# Fitting a minibinder to a Vibrionaceae N-acetyltransferase

How can a small protein grip a surface where oily and charged side chains lie side by side? This site on an N-acetyltransferase from Vibrionaceae centres on a helix that displays aromatic and aliphatic groups between a lysine and a glutamate, with loops, a strand and another helix nearby. Covering nonpolar groups is generally favorable, whereas stripping water from a charge is costly unless a partner takes its place.

Target sequence: MEIEYKVNHPITVNQYITLVNKSALSEHRPTDNEATVKGMLENSNLIVTAWVDDQLVGIARSMTDFHYCCYLSDLAVDESVQSMGIDKYLILVTAESMVDGCKIVLLSDQKEGGYYSKMGFKEQNRAWVLTDISELVLP

Starting minibinder, 88 residues: GEEVRRELQAKADEVQGKLDRGEDVSEKAAKRLVRLTQKLLLRVSQPEAYRFLDAVTDKAVAIQQAESNEERKAALRKFIAVVKELLQ

In silico complex, binder last:
């Protein structure tokens, strides 16, 4: 089975939703909101995709300045082709698209910590999230 | 591909030489060795890349997570063994 990797190759909202719904990411992305998905795809400046016979089987969707910080927002691989290293390869292609030393940052589900540490990510306790702007004034 | 192979060979030889002399290997040199190996994985055939991907990742993580200088040197030796196999 040969896998083709593409950088910033256009994908449709439907291709994204189909892939995410066949991956472990399905419960963590708003795939029932096509307008939001369209906004995510249009405003991410580094999207690496993996393809088998013109079918999208993997995605690494990032927002990056290419030099210092890359936020890896999605990493998803179709469950039918998991355990083949596609996730690691997607990350390597992502890194190759940036200058050496650009940090790759992500937020993971707590149960995924072992997965990312096995790939060399270091857990950080410095992340802060404002989940609702109305909370900005809270102590 | 050929430039990355040459640079990787040279860095591997440099690091191996330091290990053989009992010298410390700087964090910068170790990071460069790992990075060049990752770049090479993107330039070999996909079957070759997938054959080495887990070993390269596991051995690189072992260098990163070493708790002593001796453990780090041992991890570096194991990483270089993978590099030599990949370069063949």
């Amino acid at each position: 089975m040969e896998i083709e990797y593409k950088v910033n190759h256009p994908i449709t909202v439907n291709q994204y939703i189909t892939l995410v719904n066949k991956s472990a990411l399905s419960e963590h992305r708003p795939t029932d909101n096509e307008a939001t998905v369209k906004g995510m795809l249009e405003n991410s400046n580094l999207i690496v995709t993996a393809w088998v016979d013109d079918q999208l089987v993997g995605i690494a969707r990032s927002m990056t300045d290419f030099h210092y910080c890359c936020y890896l927002s999605d990493l998803a691989v179709d469950e039918s082709v998991q355990s083949m290293g596609i996730d690691k390869y997607l990350i390597l292609v992502t890194a190759e698209s940036m200058v050496d030393g650009c940090k790759i940052v992500l937020l993971s589900d707590q149960k995924e910590g072992g997965y990312y540490s096995k790939m060399g990510f270091k857990e950080q306790n410095r992340a802060w999230v404002l989940t609702d702007i109305s909370e900005l004034v809270l102590p | 591909g050929e430039e990355v192979r040459r640079e990787l060979q040279a860095k591997a030889d440099e690091v191996q030489g330091k290990l053989d002399r009992g010298e410390d290997v700087s964090e910068k040199a170790a990071k460069r060795l790992v990075r060049l190996t990752q770049k090479l994985l993107l330039r070999v055939s996909q079957p070759e890349a997938y054959r080495f991907l887990d070993a390269v990742t596991d051995k690189a993580v072992a260098i990163q997570q070493a708790e002593s200088n001796e453990e780090r040197k041992a991890a570096l030796r194991k990483f270089i063994a993978v590099v030599k196999e990949l370069l063949q």

All structures and effects on binding described here are computed predictions, not laboratory measurements. Replacements are always in the binder, and each variant is built from and compared with the current lead, the best design up to that point.

## Along binder helices 2 and 3

Thr57, on helix 3, rests against target Lys88 and Met119. Might the Thr57Phe variant be expected to bind more poorly than the starting design?

Result: No; it is predicted to bind better, and it becomes the current lead. Phe57 keeps both neighbors and also reaches target Leu92, while binder Gln65 gains a hydrogen bond to target Ser117. The ring probably covers nonpolar surface that threonine is too small to reach.

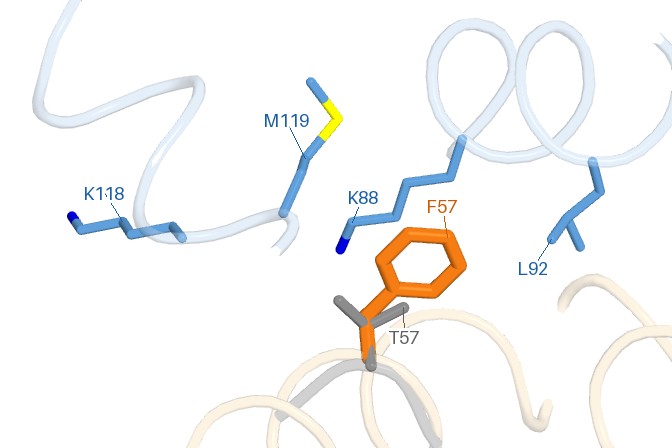
Thr57Phe beside target Lys88, Leu92 and Met119, with the old side chain gray, the new one orange and target residues blue. In every panel, a dashed line is a polar contact in that particular model; some don't hold up in repeat predictions, and the text doesn't count them.

Arg35, on helix 2, pairs with target Glu96 and Asp100 and hydrogen-bonds to the target's Ala95 backbone. On helix 3, Gln46 bonds to the backbone of target Ile3, Asp54 pairs with target Lys88, and Gln65 bonds to target Ser117. Would Arg35Gln, Gln46Lys, Asp54Glu and Gln65Met together be expected to raise or lower binding?

Result: Lower it, most likely. Gln35 hydrogen-bonds to target Asp100 and Lys46 lies against target Tyr5 and Tyr89, but Glu54 and Met65 find no lasting partner, and binder Arg32 loses its salt bridge to target Asp100. Lost charge pairing is a plausible cause, though no single replacement can be blamed.

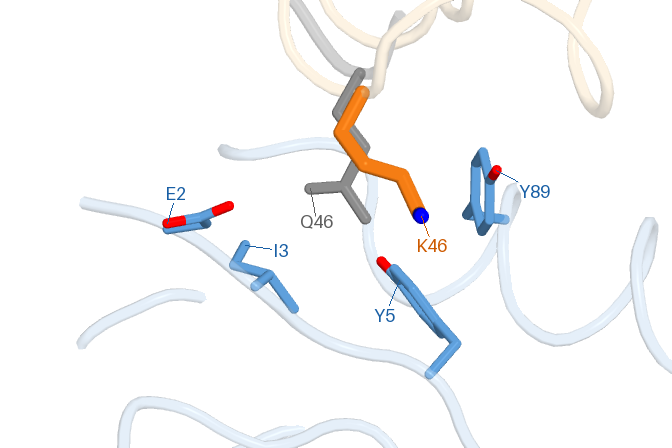
Gln46Lys with target Glu2, Ile3, Tyr5 and Tyr89.

Lys39, on helix 2, forms salt bridges with target Glu96 and Asp100. Would Lys39Asp disrupt predicted binding?

Result: Yes, modelled binding weakens. Asp39 makes no stable contact, and binder Arg35 loses its bridge to target Glu96. A carboxylate is probably repelled by this acidic patch.

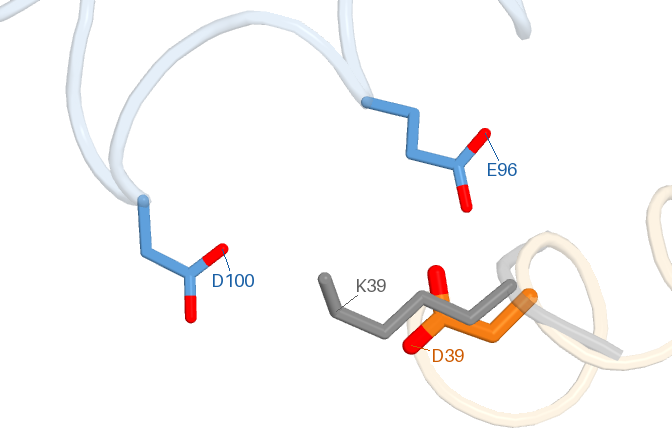
Lys39Asp with target Glu96 and Asp100.

On helix 2, Arg32 pairs with target Asp100 and Leu41 touches target Leu92. On helix 3, Tyr50 lies against target Ile3 and Tyr89 and hydrogen-bonds to target Tyr5, while Leu53 meets target Gly85. Is the variant with Arg32Gln, Leu41Ile, Tyr50Ile and Leu53Ile predicted to bind less well than the current lead?

Result: No, it is predicted to bind better, and all four replacements join Phe57 in the current lead. Ile41 now touches target Tyr89 as well as Leu92, Ile53 settles against target Lys88, Tyr89 and Leu92, and binder Ala49 meets target Tyr89. Gln32 has no steady partner, and Ile50 only grazes target Met84. Closer packing along the target helix may outweigh these losses, but the credit belongs to the group.

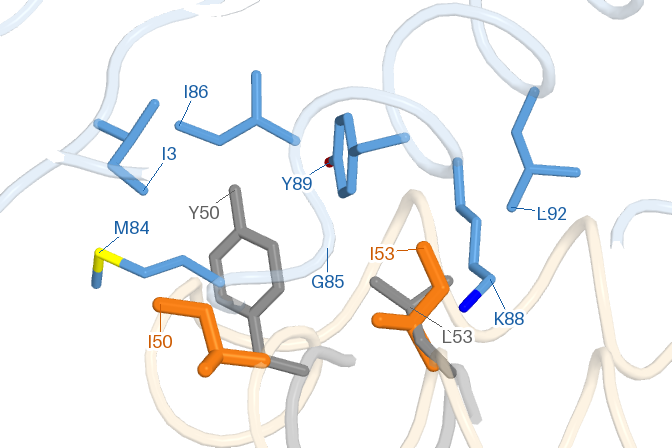
Leu53Ile and Tyr50Ile with target Ile3, Met84, Gly85, Lys88, Tyr89 and Leu92.

## Around target Tyr89

Ala49, on helix 3, touches target Tyr89. Might the Ala49Tyr variant be expected to bind more poorly?

Result: No; better binding is predicted, and Tyr49 is carried into the current lead. It lies against target Tyr5 and Tyr89 and hydrogen-bonds to the former, much as binder Tyr50 does in the starting design. A ring bearing a hydroxyl seems well suited to this aromatic, partly polar corner.

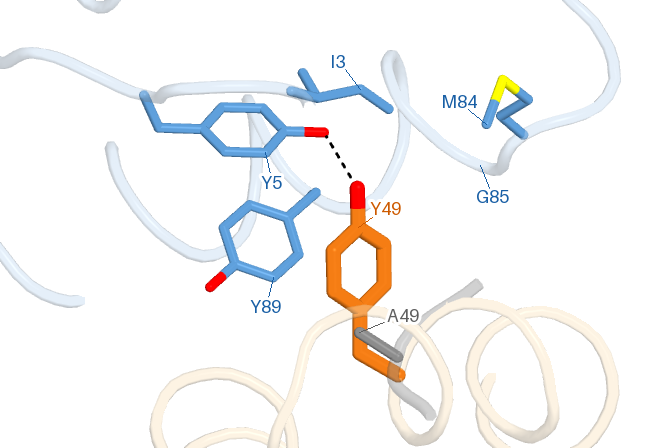
Ala49Tyr with target Ile3, Tyr5 and Tyr89.

Leu42, on helix 2, nestles among target Tyr89, Leu92, Val93 and Glu96, and its backbone hydrogen-bonds to that tyrosine. Would Leu42Asn be expected to raise or lower binding?

Result: Lower it, most likely by a wide margin. The binder can no longer be placed reliably, so its new contacts are unknown. A shorter, polar amide presumably suits this largely nonpolar surface poorly.

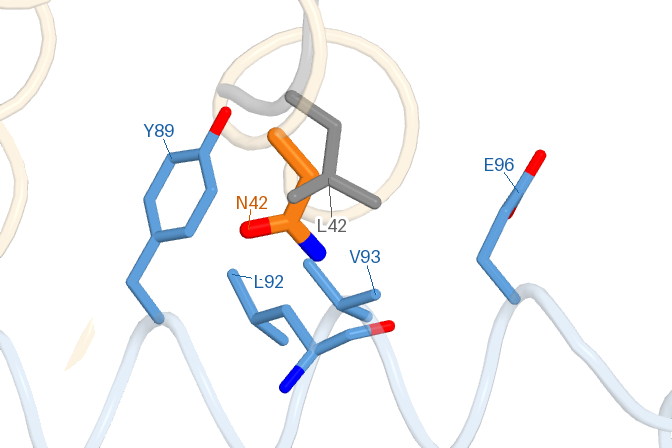
Leu42Asn, laid onto the earlier design's pose, with target Tyr89, Leu92, Val93 and Glu96.

Leu42 occupies that same patch, Arg35 bridges to target Glu96 and Asp100, Gln46 bonds to the target's Ile3 backbone, and Gln65 bonds to target Ser117. Would Arg35Glu, Leu42Val, Gln46Arg and Gln65Asn together disrupt predicted binding?

Result: Yes, predicted binding falls sharply, and no trustworthy arrangement of the complex emerges. Charge reversal at position 35 and a shorter side chain at 42 are both reasonable suspects, but this variant cannot separate the four effects.

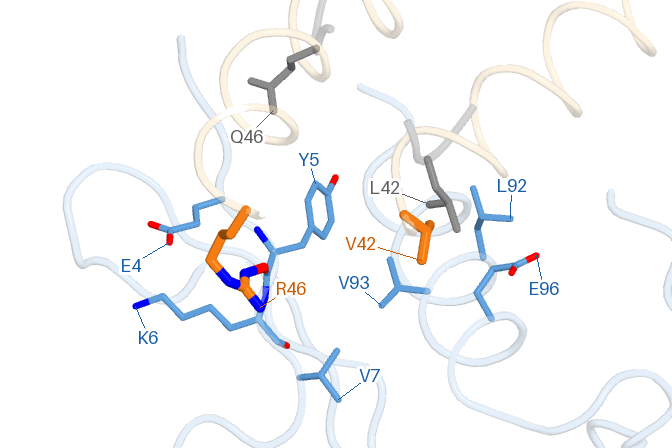
Leu42Val and Gln46Arg with target Tyr5, Leu92, Val93 and Glu96.

## The face of binder helix 3

Asp54 forms a salt bridge with target Lys88. Is the Asp54Met variant predicted to bind less well than the current lead?

Result: Yes, less well in the prediction. Met54 still lies along target Lys88, but nonpolar contact with the lysine apparently does not make up for pairing with its charge.

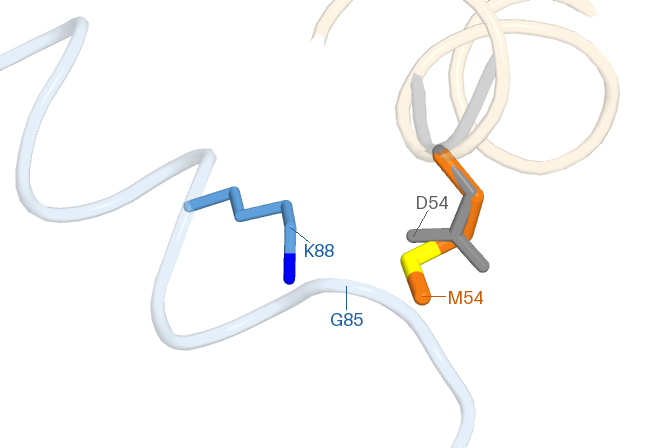
Asp54Met with target Gly85 and Lys88.

Tyr49 engages target Tyr5 and Tyr89, and Phe57 covers target Lys88, Leu92 and Met119. Gln64 bonds to the target's Gly120 backbone and touches its Lys122, while Gln65 bonds to target Ser117. Might the variant with Tyr49Gly, Phe57Asp, Gln64Arg and Gln65Glu be expected to bind more poorly?

Result: Yes, much poorer binding is expected. Asp57 gains a salt bridge to target Lys88, but Gly49 hardly reaches target Tyr89, Arg64 only brushes target Gly120, and Glu65 has no stable partner. On helix 2, Lys39 and Ile41 lose hold of target Glu96 and Leu92, respectively. Removing both aromatic rings probably matters, although neither is tested alone here.

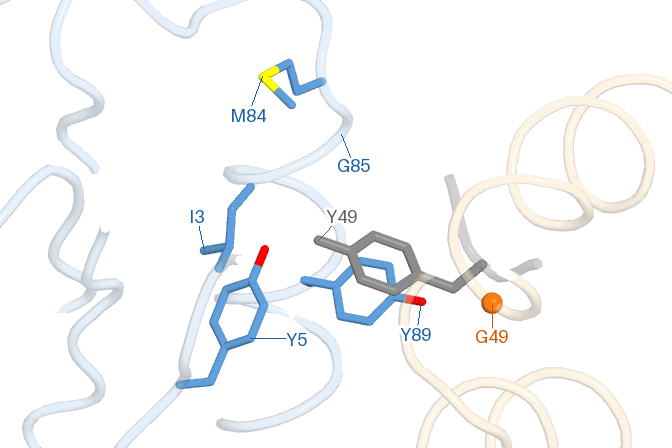
Tyr49Gly with target Ile3, Tyr5 and Tyr89.

Tyr49 rests on target Tyr5 and Tyr89, with a hydrogen bond to the former. Would Tyr49Arg alone be expected to raise or lower binding?

Result: Lower it, most likely. Arg49 keeps target Tyr89 but loses Tyr5, and a new hydrogen bond from binder Gln46 to the target's Met1 backbone does not compensate. As with alanine, the shortfall may come from leaving target Tyr5 unengaged.

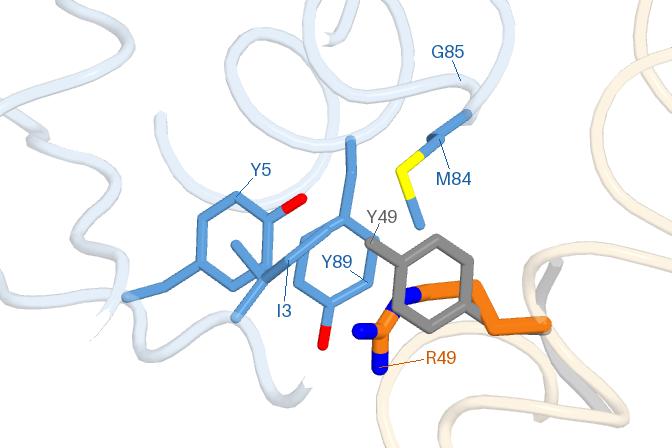
Tyr49Arg with target Ile3, Tyr5 and Tyr89.

Asp54 offers its carboxylate to target Lys88. Would Asp54Ser disrupt predicted binding?

Result: Yes, computed binding declines. Ser54 scarcely touches the lysine, although binder Val61 gains contact with target Met119. Methionine, serine and, in a combined variant, glutamate all lose the salt bridge, suggesting that both the charge and the length of aspartate count.

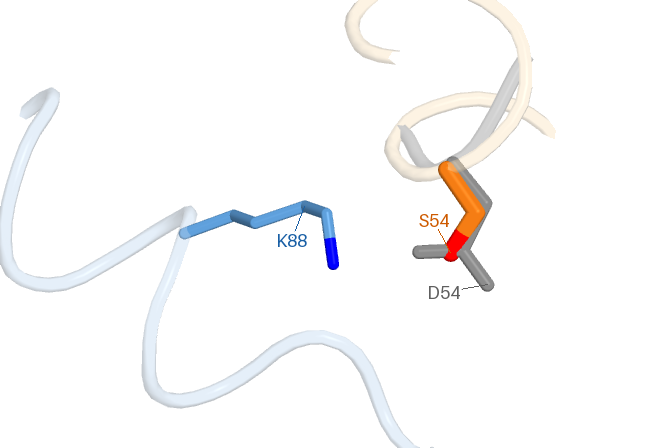
Asp54Ser with target Lys88.

Phe57 spans target Lys88, Leu92 and Met119. Is the Phe57Met variant predicted to bind less well than the current lead?

Result: Yes, it is predicted to bind far less well. Met57 retains only target Lys88, and binder Gln65 loses its bond to target Ser117. New contacts from binder Gln46, Ile53 and Val61 to target Glu2, Leu92 and Met119, respectively, do not rescue it. A broad, rigid ring seems to fill this space better than flexible methionine or small threonine.

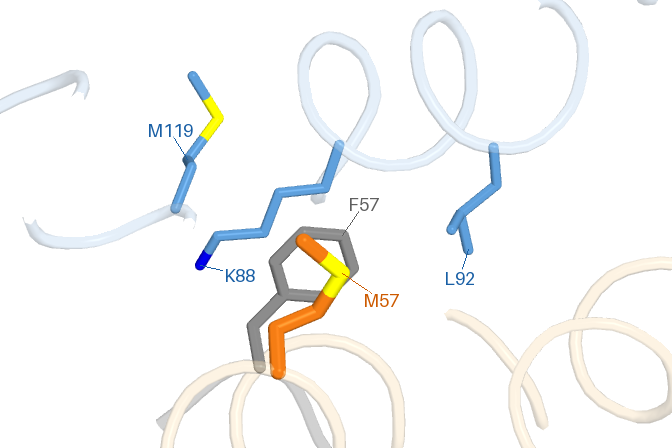
Phe57Met with target Lys88, Leu92 and Met119.

## Along the central target helix

In the current lead, Lys39 pairs with target Glu96. Might the Lys39Glu variant be expected to bind more poorly?

Result: Yes, poorer binding is expected. Glu39 makes only glancing contact with target Glu96, and binder Leu42 loses touch with target Val93. Both acids tried at position 39 fare worse, which points to charge repulsion more than side-chain length.

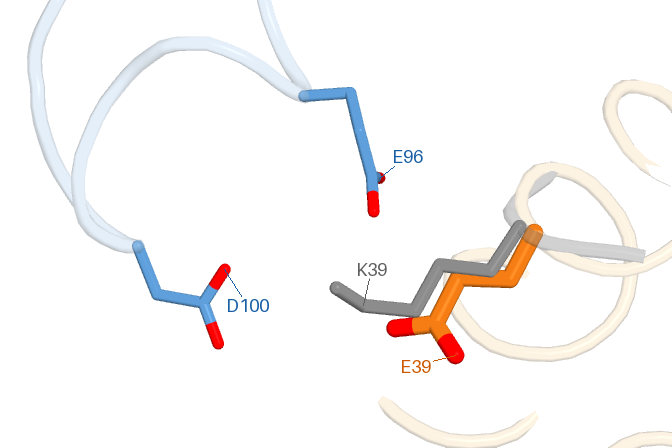
Lys39Glu with target Glu96 and Asp100.

Leu42 sits against target Tyr89, Leu92, Val93 and Glu96. Would Leu42Asp be expected to raise or lower binding?

Result: Lower it, and steeply, according to the prediction. There is no dependable bound structure to inspect. Burying a carboxylate among nonpolar groups and beside a glutamate should be costly, though the similar outcome with neutral asparagine suggests that losing leucine's packing is damaging enough.

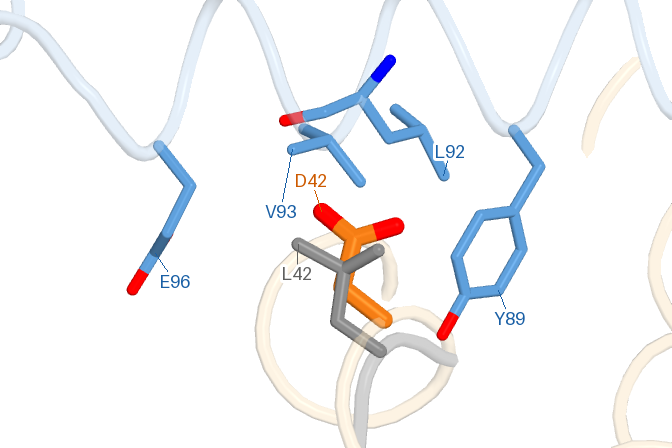
Leu42Asp, laid onto the earlier design's pose, with target Tyr89, Leu92, Val93 and Glu96.

Ile53, on helix 3, leans on target Lys88 and Tyr89. Would Ile53Thr disrupt predicted binding?

Result: Yes, modelled binding is severely disrupted. Thr53 just skims target Lys88, and binder Lys39, Ile41 and Leu42 lose contact with target Glu96, Tyr89 and Val93, respectively. Binder Tyr49 gains hydrogen bonds to the backbone of target Gly85 and Tyr89. Threonine is branched like isoleucine but smaller and polar, so nonpolar bulk here may help seat both binder helices.

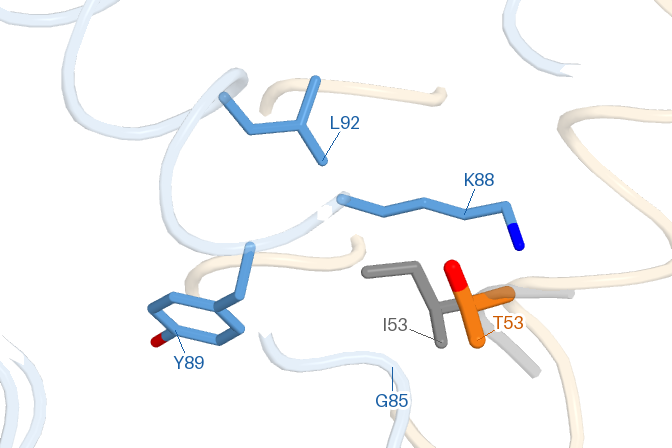
Ile53Thr with target Gly85, Lys88, Tyr89 and Leu92.

Ile41 touches target Tyr89 and Leu92, Gln46 bonds to the target's Ile3 backbone, and Ile53 meets target Lys88 and Tyr89. Val61, on helix 3, lightly brushes the target from Ser117 to Gly120. Is the variant with Ile41Gln, Gln46Phe, Ile53Phe and Val61Glu predicted to bind less well?

Result: Yes, far weaker binding is predicted, and the binder's position is too uncertain to read contacts from. Added polarity at 41, crowding at 46 or 53, or charge at 61 could each contribute.

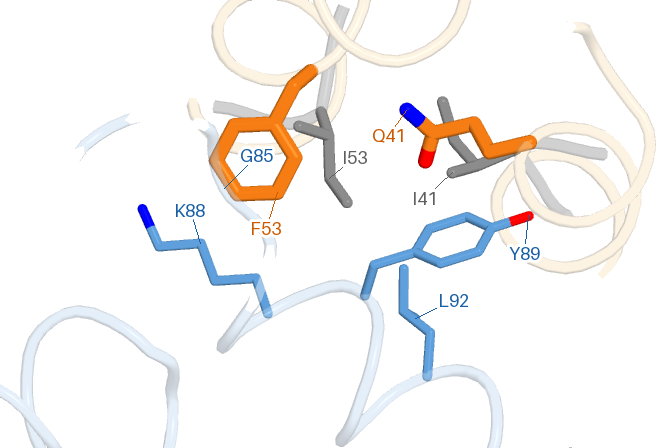
Ile53Phe and Ile41Gln with target Gly85, Lys88, Tyr89 and Leu92.

## Around target Glu96

Lys39 pairs with target Glu96, and Leu42 covers target Tyr89, Leu92, Val93 and Glu96. Gln64 and Gln65 hydrogen-bond to the target's Gly120 backbone and Ser117, respectively. Might the variant with Lys39Arg, Leu42Phe, Gln64Gly and Gln65Met be expected to bind more poorly?

Result: Yes, much poorer binding is expected, with no reliable placement on the target. Phenylalanine may be too bulky at 42, and glycine may loosen helix 3, but there are no contacts to confirm either idea.

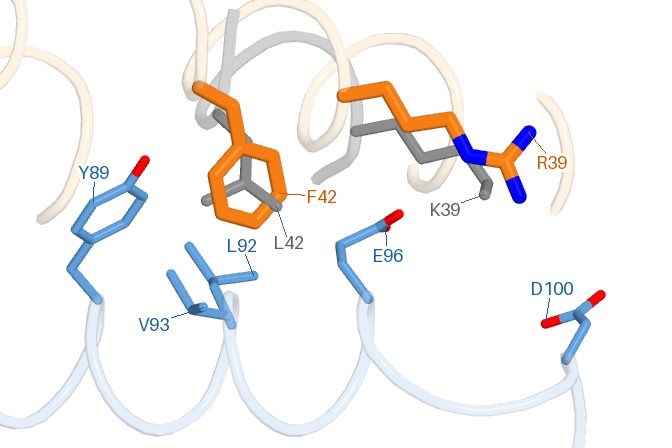
Leu42Phe and Lys39Arg with target Tyr89, Leu92, Val93, Glu96 and Asp100.

Lys39 sets its positive charge against target Glu96. Would Lys39Arg alone be expected to raise or lower binding?

Result: Neither; predicted binding is about the same, and the current lead keeps lysine. Arg39 bridges to both target Glu96 and Asp100, and binder Val61 meets target Met119, without evident benefit. Either positive side chain appears adequate, so the previous variant's decline probably involves its other replacements.

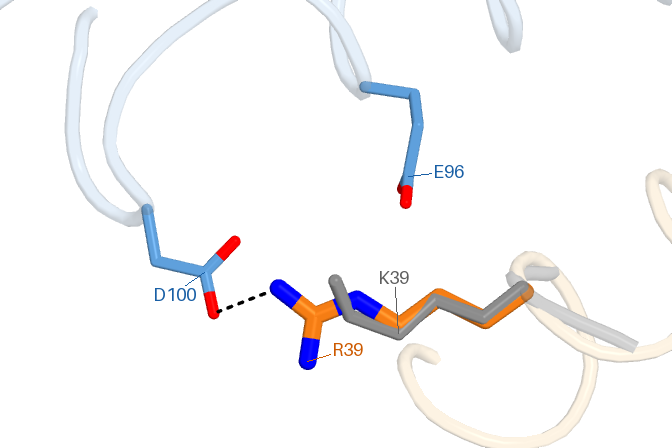
Lys39Arg with target Glu96 and Asp100.

Arg43, on helix 2, also forms a salt bridge with target Glu96. Would Arg43Lys disrupt predicted binding?

Result: No, modelled binding looks undisturbed, and the current lead keeps arginine. Lys43 makes no persistent contact. The lost bridge may be dispensable because binder Arg35 and Lys39 already pair with the same glutamate.

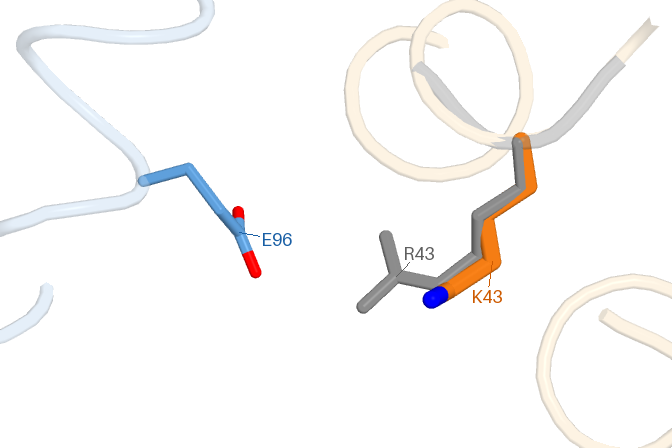
Arg43Lys with target Glu96.

## The whole interface

The best design carries Arg32Gln, Leu41Ile, Ala49Tyr, Tyr50Ile, Leu53Ile and Thr57Phe. It is predicted to bind far better than the starting design, and its interface is modelled with confidence.

Final sequence: GEEVRRELQAKADEVQGKLDRGEDVSEKAAKQLVRLTQKLILRVSQPEYIRFIDAVFDKAVAIQQAESNEERKAALRKFIAVVKELLQ

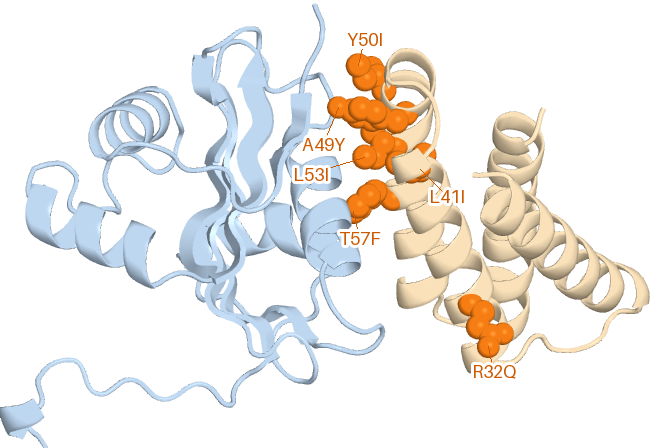
The final complex, with the target pale blue, the binder pale orange and side chains that differ from the start as orange spheres.

The predictions favor a closely fitted nonpolar core over target Lys88, Tyr89, Leu92, Val93 and Met119. Leucine at binder position 42, isoleucine at 53 and phenylalanine at 57 carry it, with Ile41 alongside. Tyrosine at 49 extends the contact to target Tyr5.

Around that core, they favor complementary charges: aspartate at binder position 54 for target Lys88, and lysine or arginine at 39 for target Glu96. Binder Arg35, Gln46, Gln64 and Gln65 add polar contacts, but they change only in combinations, so their individual worth is uncertain. Position 43 accepts arginine or lysine.

The predictions argue against small polar residues at binder positions 42 and 53, methionine in place of the ring at 57, alanine or arginine at 49, acids at 39 and neutral residues at 54. Among single replacements, the largest predicted losses all come from disturbing the nonpolar core, so its fit is the first thing to preserve.